# Editing a minibinder against EspC

The site on EspC, an excreted type VII (ESX) virulence factor from Micromonosporaceae, posed a problem of covering a largely nonpolar helical surface. Glycines and alanines lay among bulkier leucines and phenylalanines, with a few charged and polar side chains nearby. A binder had to follow this uneven relief while leaving polar groups a partner or access to water.

Target sequence: MPDIEVDVATVRRLQAAAAEAAAGLGGLHTAIAGAAEVPPGAFGHLPFASDILRDKYAEQVRGGMEMFRAGQDAFDRVGTSLGATADSYERNEQQIDAGFTAIRSGLGR

The starting minibinder, 85 residues long: SDAEIFKRELREIIRYLNENGLTDYSDEEIEELVEEMAEDLENPDNPFMRVVFGYIQSARRKGKSMEVIALVILAVILIWKPLKA

Predicted complex (target, then binder):
């Protein structure tokens, strides 16, 4: 058997893993968004110190939300790309197989 | 501790990424990265690593494959590391 340089089943598995990873990052985005709801007065009544701590915390949460969304979008794009690649190879492989089926049947396997 | 558990999980995950050709960290780079991430886990002003740690524990409990967990953590590392100053 010659080595096959592209294994469509492997590409499909990687597509599925990317989709699951995107869903995982979506879950992370939801979880960090919940952390953004800091109760009023959680930083006490020290007006200057409380304002600084609250602003820093909010910035970190916003950065995390952006981070997880960017990762989600990246894996969505990877998954779309892998799907398109697998579709293309399947179309090619089916046409090649149909053209040579008689030859392979006559030679055995 | 949570920090020690997190470090152990991250080492396993990053080594998996190396073994599959997705990253090329040396052992020294792995330890430095793992220590930095675990330091952030204990930072009360920054919930990111607590949320990431929660993801790892939840994903393992749900039986998610190492491949999926590693891809999520790769995204976290690639986005988080340039933002760390």
């Amino acid at each position: 058997m010659p080595d096959i340089e592209v294994d469509v089943a492997t590409v499909r598995r990687l597509q599925a893993a990317a989709a699951e990873a995107a869903a995982g990052l979506g879950g992370l985005h939801t979880a960090i968004a919940g952390a953004a709801e800091v109760p009023p007065g959680a930083f006490g009544h020290l007006p200057f110190a409380s304002d600084i701590l609250r602003d820093k915390y909010a910035e970190q949460v916003r950065g995390g939300m952006e981070m997880f969304r960017a990762g989600q979008d990246a894996f969505d794009r990877v998954g779309t790309s892998l799907g398109a690649t697998a579709d293309s190879y399947e179309r090619n492989e089916q046409q090649i197989d149909a053209g040579f089926t008689a030859i392979r049947s006559g030679l055995g396997r | 501790s949570d920090a020690e558990i997190f470090k152990r999980e991250l080492r396993e995950i990053i080594r998996y990424l190396n073994e599959n050709g997705l990253t090329d960290y040396s052992d020294e780079e792995i330890e430095e990265l793992v220590e930095e991430m675990a330091e952030d886990l204990e930072n009360p002003d920054n919930p990111f690593m607590r949320v990431v740690f929660g993801y790892i524990q939840s994903a393992r409990r749900k039986g998610k494959s190492m491949e999926v967990i590693a891809l999520v953590i790769l995204a976290v590392i690639l986005i988080w590391k340039p933002l760390k100053a």

All structures and effects on binding came from a structure prediction model, so they are plausible guesses rather than measurements. Each variant was made from the baseline, the best design up to that point, and compared with it. Edited residues always belong to the binder.

## Val52→Ala

Val52, in the binder's third helix, rested against target Phe68. Shortening it to alanine came out behind in the prediction, and the edit was dropped. The model could not place this variant reliably on the target, but the lost methyl groups probably left a gap beside the aromatic ring.

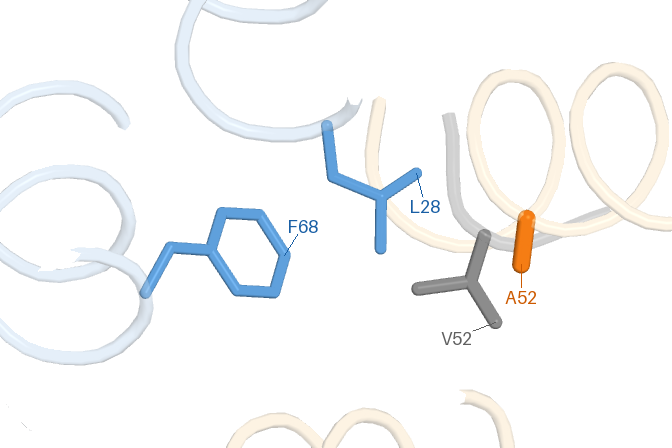
Val52→Ala near target Leu28 and Phe68, with the old side chain in gray, the new one in orange and target residues in blue. The close-ups each come from a single predicted structure, whose polar contacts are dashed; the text counts only contacts that most of the models share.

## Val76→Ala and Ile79→Met

In the fourth helix, Val76 grazed target Met67 and Phe68, while Ile79 lay against Met67 and Ala70. The pair of edits was predicted to be harmful and was not kept. No dependable binding geometry emerged. Either the lost bulk at 76 or the more flexible chain at 79 might have loosened the fit.

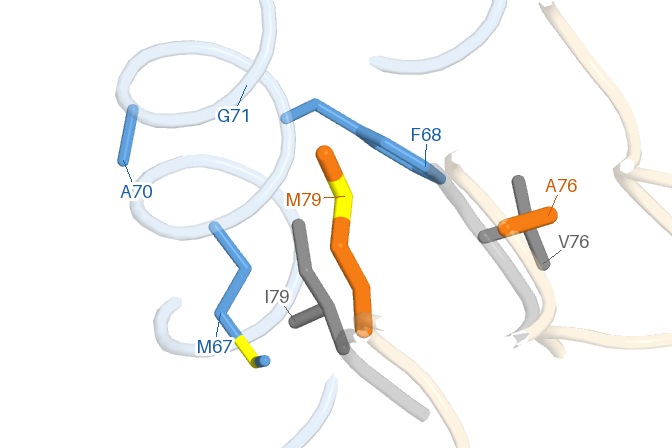
Val76→Ala and Ile79→Met beside target Met67, Phe68, Ala70 and Gly71.

## Phe48→Trp and Leu71→Ile

Phe48, in the third helix, contacted target Ile32 and Gly64, and Leu71, in the fourth, covered target Ala17, Ala21 and Phe75. By the model, the variant was less likely to bind, so the baseline stood. Its placement was uncertain. The larger indole may have been crowded, or isoleucine's branch near the backbone may have fitted poorly.

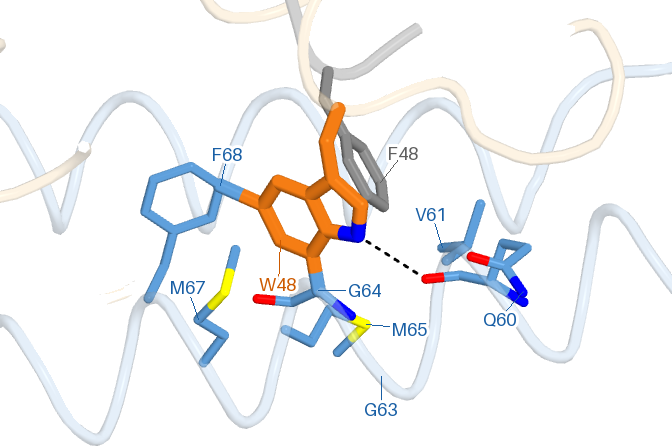
Phe48→Trp with target Gln60, Gly64, Met67 and Phe68.

## Glu67→Phe and Leu71→Glu

Binder Glu67, in the fourth helix, formed a salt bridge with target Arg13 and touched Ala17. One turn along, Leu71 sat on the target's Ala17, Ala21 and Phe75. Predicted affinity was lower, and both edits were discarded. The new contacts could not be trusted, but removing a charge pair and putting a carboxylate on a nonpolar patch were both plausible costs.

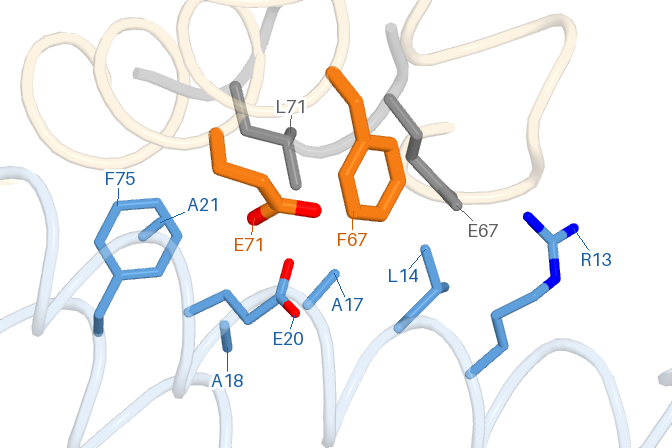
Glu67→Phe and Leu71→Glu near target Arg13, Ala17, Ala21 and Phe75.

## Asn46→Thr and Tyr55→Asn

The loop residue Asn46 only brushed target Gln60, whereas Tyr55, in the third helix, lay over target Gly24 and Leu28. The modelled interface deteriorated, leaving the baseline unchanged. The complex was too uncertain to read. Glycine leaves room on a helix surface for a broad ring, and asparagine may have been too small to fill it, though the loop edit could also have contributed.

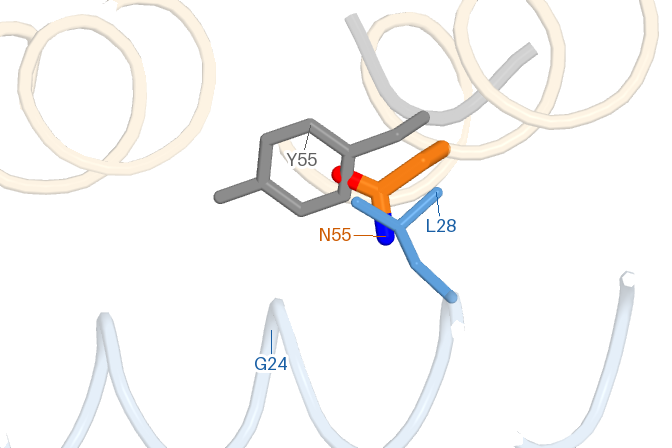
Tyr55→Asn beside target Gly24 and Leu28.

## Pro47→Leu and Val68→Arg

Pro47, at the start of the third helix, nestled among target Ile32, Ala35, Tyr57 and Val61. Val68, in the fourth, met target Ala17 and Glu20. This variant came out behind in the prediction and was set aside. Arginine could in principle have paired with Glu20, but no reliable complex supported that. Either larger side chain may have lacked room.

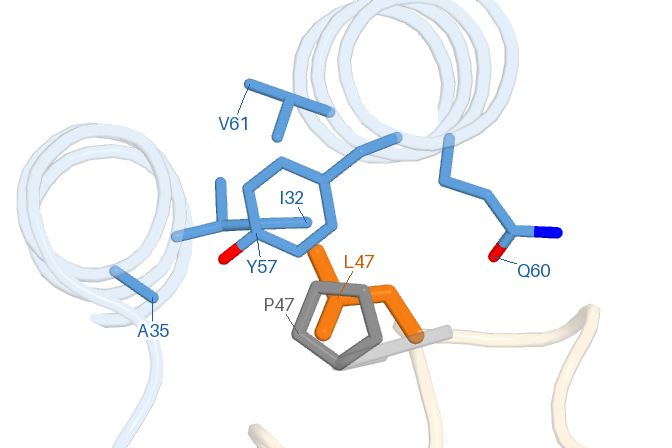
Pro47→Leu among target Ile32, Ala35, Tyr57 and Val61.

## Val76→Ser

Val76, in glancing contact with target Met67 and Phe68, was now edited alone. Serine was predicted to be harmful, and valine stayed. The model found no convincing arrangement of the two chains. As with the earlier alanine, lost nonpolar bulk was a possible cause, whether it mattered at the interface or within the binder's own fold.

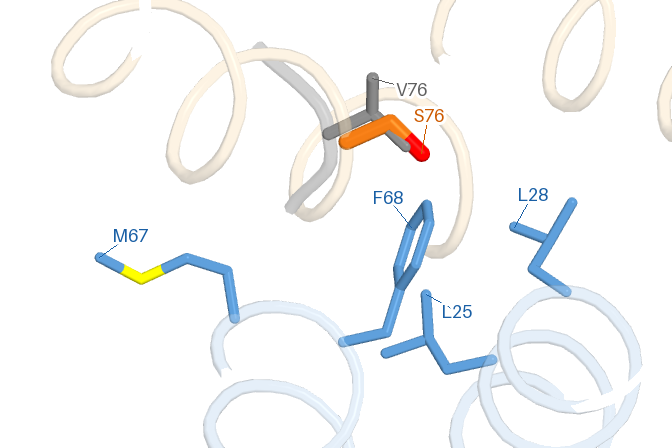
Val76→Ser with target Leu25, Leu28, Met67 and Phe68.

## Phe48→Leu and Val72→Ala

Phe48 touched target Ile32 and Gly64, and Val72, in the fourth helix, sat against target Ala21 and Leu25. With both made smaller, predicted affinity was lower, and neither edit was retained. The binder's position became doubtful. Both replacements were still hydrophobic, which suggested that size and shape mattered too.

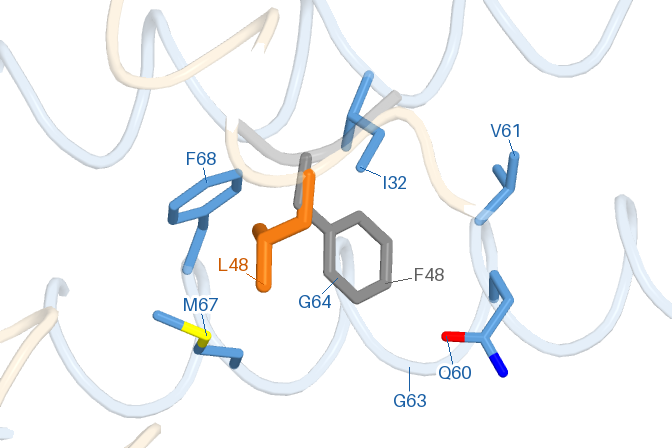
Phe48→Leu near target Ile32, Gly64, Met67 and Phe68.

## Tyr55→Glu

This edit replaced only the ring that covered target Gly24 and Leu28. The model rated the variant less likely to bind, so tyrosine remained. There was no trustworthy structure to inspect. Glutamate would probably have had to shed water over a patch that offered no compensating charge.

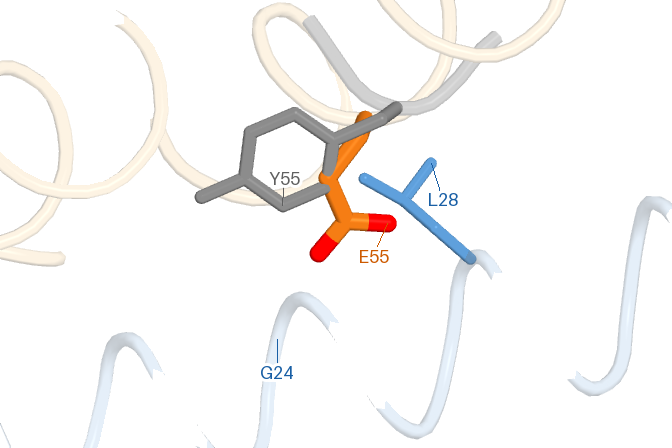
Tyr55→Glu beside target Gly24 and Leu28.

## Lys64→Gln and Val72→Thr

Lys64, in a binder loop, made a salt bridge with target Glu20, while Val72 contacted target Ala21 and Leu25. The modelled interface deteriorated and the variant was dropped. Its contacts were unresolved. Glutamine lacks lysine's charge, and threonine puts a hydroxyl where valine has a methyl, so either edit could have been responsible.

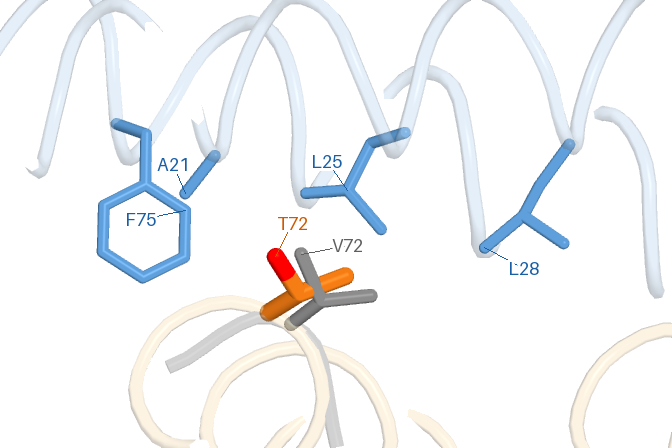
Val72→Thr near target Ala21, Leu25, Leu28 and Phe75.

## Ile5→Val and Asp45→Val

Ile5, in the first helix, had no consistent contact with the target. Asp45, in the loop before the third helix, lightly touched target Tyr57 and Gln60. The variant came out far ahead in the prediction and became the baseline, carrying both edits forward.

Val45 settled against target Leu53 and Lys56, and binder Leu83 gained contact with target Met67. Val5 still had no steady partner. The likeliest explanation was that a nonpolar loop residue could bury surface that aspartate had left exposed, although the two edits were not separated here.

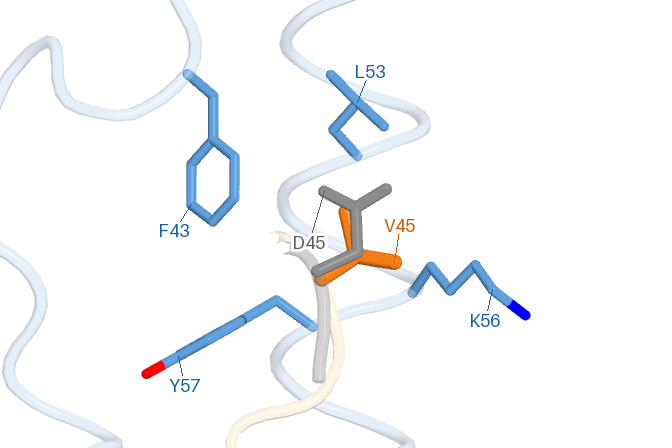
Asp45→Val with target Phe43, Leu53, Lys56 and Tyr57.

## Tyr55→Arg and Leu71→Tyr

In the new baseline, Tyr55 leaned on target Leu28, and Leu71 still covered target Ala17, Ala21 and Phe75. Predicted affinity was far lower after these edits, which were rejected. The model gave no credible placement. A charge beside Leu28, a bulky phenol against the alanines, or both may have disrupted the packing.

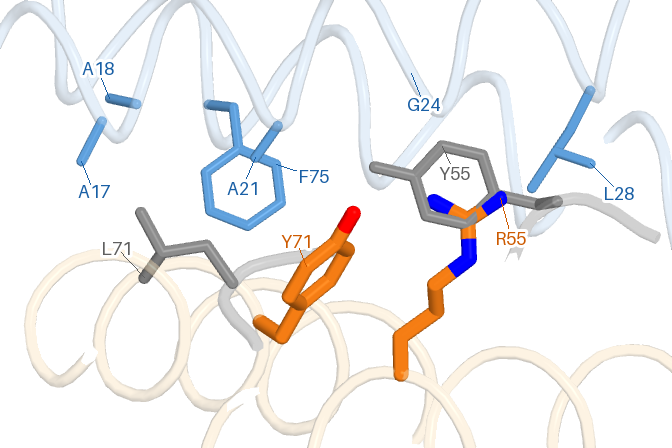
Tyr55→Arg and Leu71→Tyr near target Ala17, Ala21, Leu28 and Phe75.

## Phe48→Glu and Tyr55→Phe

Phe48 now lay across target Gly64, Met67 and Phe68, with Tyr55 on target Leu28. The modelled interface deteriorated sharply, and the baseline held.

Glu48 contacted target Ile32, Gly64 and Met67 and hydrogen-bonded to the Gly64 backbone, while Phe55 stayed on Leu28. Binder Ile79 gained target Ala70, and binder Trp80 replaced Leu83 on target Met67. Partly burying a carboxylate probably cost more than the hydrogen bond returned, though loss of the tyrosine hydroxyl could not be excluded.

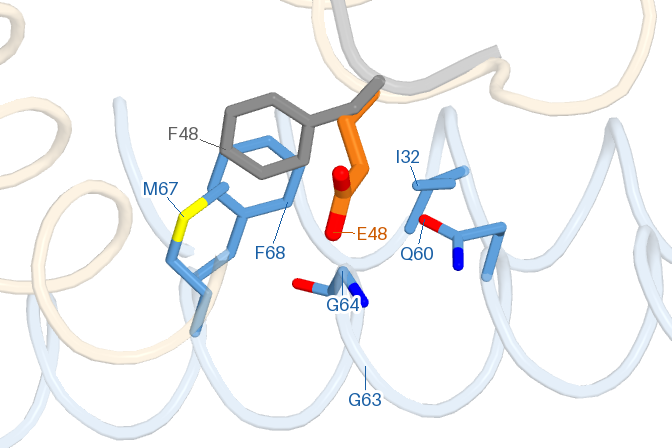
Phe48→Glu among target Ile32, Gln60, Gly64, Met67 and Phe68.

## Phe48→Lys

The same ring, on target Gly64, Met67 and Phe68, was exchanged for lysine with no accompanying edit. The change was predicted to be helpful, and Lys48 joined the baseline.

Lysine ran along target Ile32, Gly64 and Met67 and hydrogen-bonded to Gln60. Binder Val45, Val76 and Ile79 gained contacts with target Phe43, Phe68 and Ala70, respectively, while binder Leu83 left Met67. Lysine's long hydrocarbon stem apparently preserved packing as its amine reached a polar partner, a combination that the other residues tried here were less able to offer.

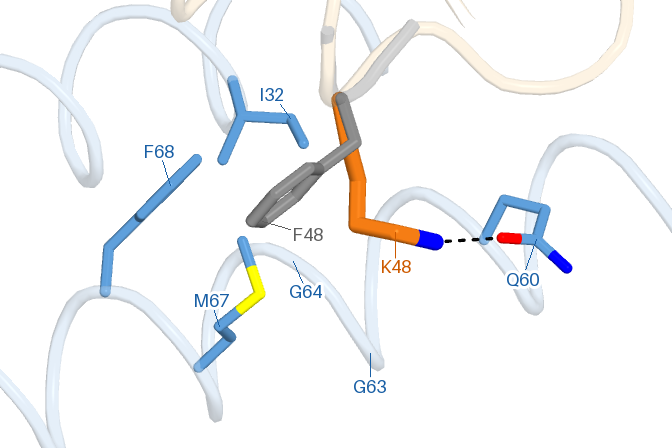
Phe48→Lys among target Ile32, Gln60, Gly64, Met67 and Phe68.

## Pro47→Asn and Trp80→His

Pro47 fitted against target Ile32, Tyr57 and Val61, and Trp80, in the fourth helix, rested on target Met67. By the model, this variant was much less likely to bind, and it was not kept.

Asn47 touched and hydrogen-bonded to Tyr57 but lost Ile32 and Val61, and His80 hardly reached Met67. Binder Val45 gained Tyr57, while Val76 lost target Phe68. The new hydrogen bond seemed a poor trade for the nonpolar contact given up at both edited positions.

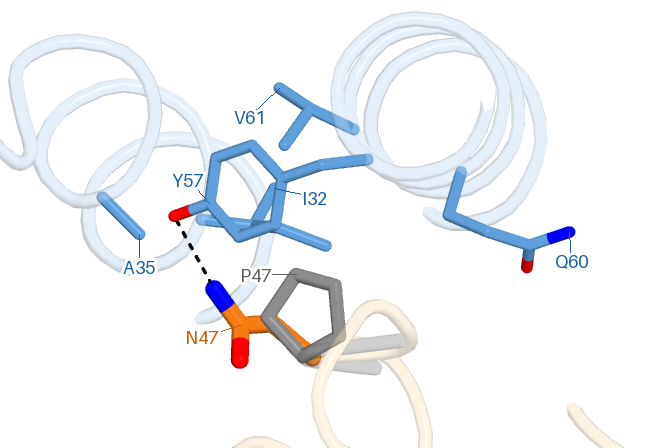
Pro47→Asn near target Ile32, Ala35, Tyr57 and Val61.

## Val51→Tyr and Leu71→His

Val51, in the third helix, sat among target Leu28, Ala31 and Ile32, with Leu71 on target Ala17, Ala21 and Phe75. The variant came out far behind in the prediction and was discarded. No well-defined complex was obtained. Tyrosine may have overfilled the space, and histidine may have been too polar for its patch.

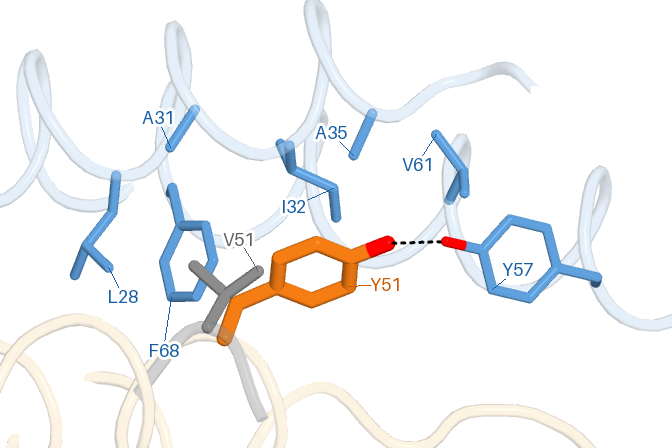
Val51→Tyr with target Leu28, Ala31, Ile32 and Phe68.

## Val45→Asp and Lys48→Phe

Val45 contacted target Phe43 and Leu53, while Lys48 lay along target Ile32, Gly64 and Met67 and bonded to Gln60. Restoring the starting residues left Val5 as the only difference from the original binder. Predicted affinity was far lower, so the baseline stayed.

Asp45 formed a salt bridge with target Lys56, Phe48 returned to target Gly64, Met67 and Phe68, and binder Val76 lost Phe68. The salt bridge apparently could not replace the lost packing and hydrogen bond, and Val5 alone did not sustain the predicted gains.

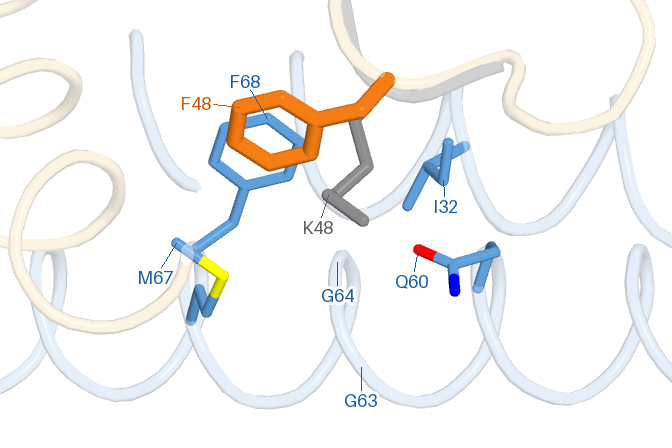
Lys48→Phe among target Ile32, Gln60, Gly64, Met67 and Phe68.

## The design with Ile5→Val, Asp45→Val and Phe48→Lys

The best design overall carried these three edits and came out far ahead of the start in the prediction. Its interface was modelled with confidence and also included a hydrogen bond from binder Asn46 to target Gln60.

Final sequence: SDAEVFKRELREIIRYLNENGLTDYSDEEIEELVEEMAEDLENPVNPKMRVVFGYIQSARRKGKSMEVIALVILAVILIWKPLKA

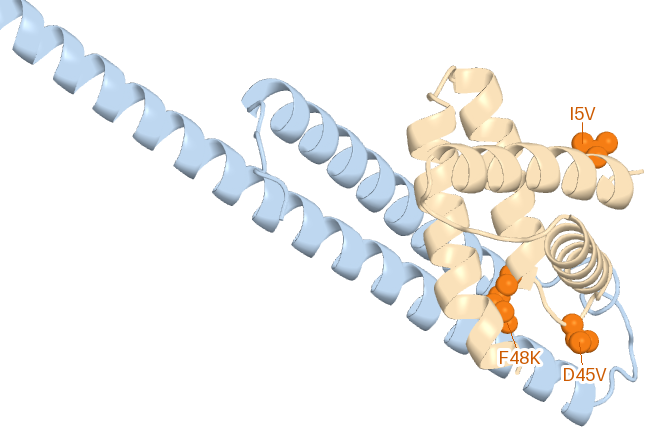
The whole final complex, with the target in pale blue, the binder in pale orange and side chains that differ from the start as orange spheres.

## What this target wants from a binder

The predictions favored a closely fitted nonpolar face on the binder's third and fourth helices. It consisted of proline at 47, compact valines at 51, 52, 68, 72 and 76, alanine at 75, larger aliphatic residues at 71 and 79, and aromatic rings at 55 and 80. Single edits supported Val52, Tyr55 and Val76 directly, while the case for the others rested on contacts or paired edits.

Around that face, the model preferred a small hydrophobic residue at 45, against target Phe43 and Leu53, and lysine at 48, reaching target Gln60 alongside binder Asn46. Binder Lys64 and Glu67 supplied charges complementary to target Glu20 and Arg13.

The predictions argued against shrinking the packed valines, forcing bulky residues into close-fitting positions, and placing carboxylates on nonpolar patches. Polar contacts appeared most useful when the packing around them was preserved.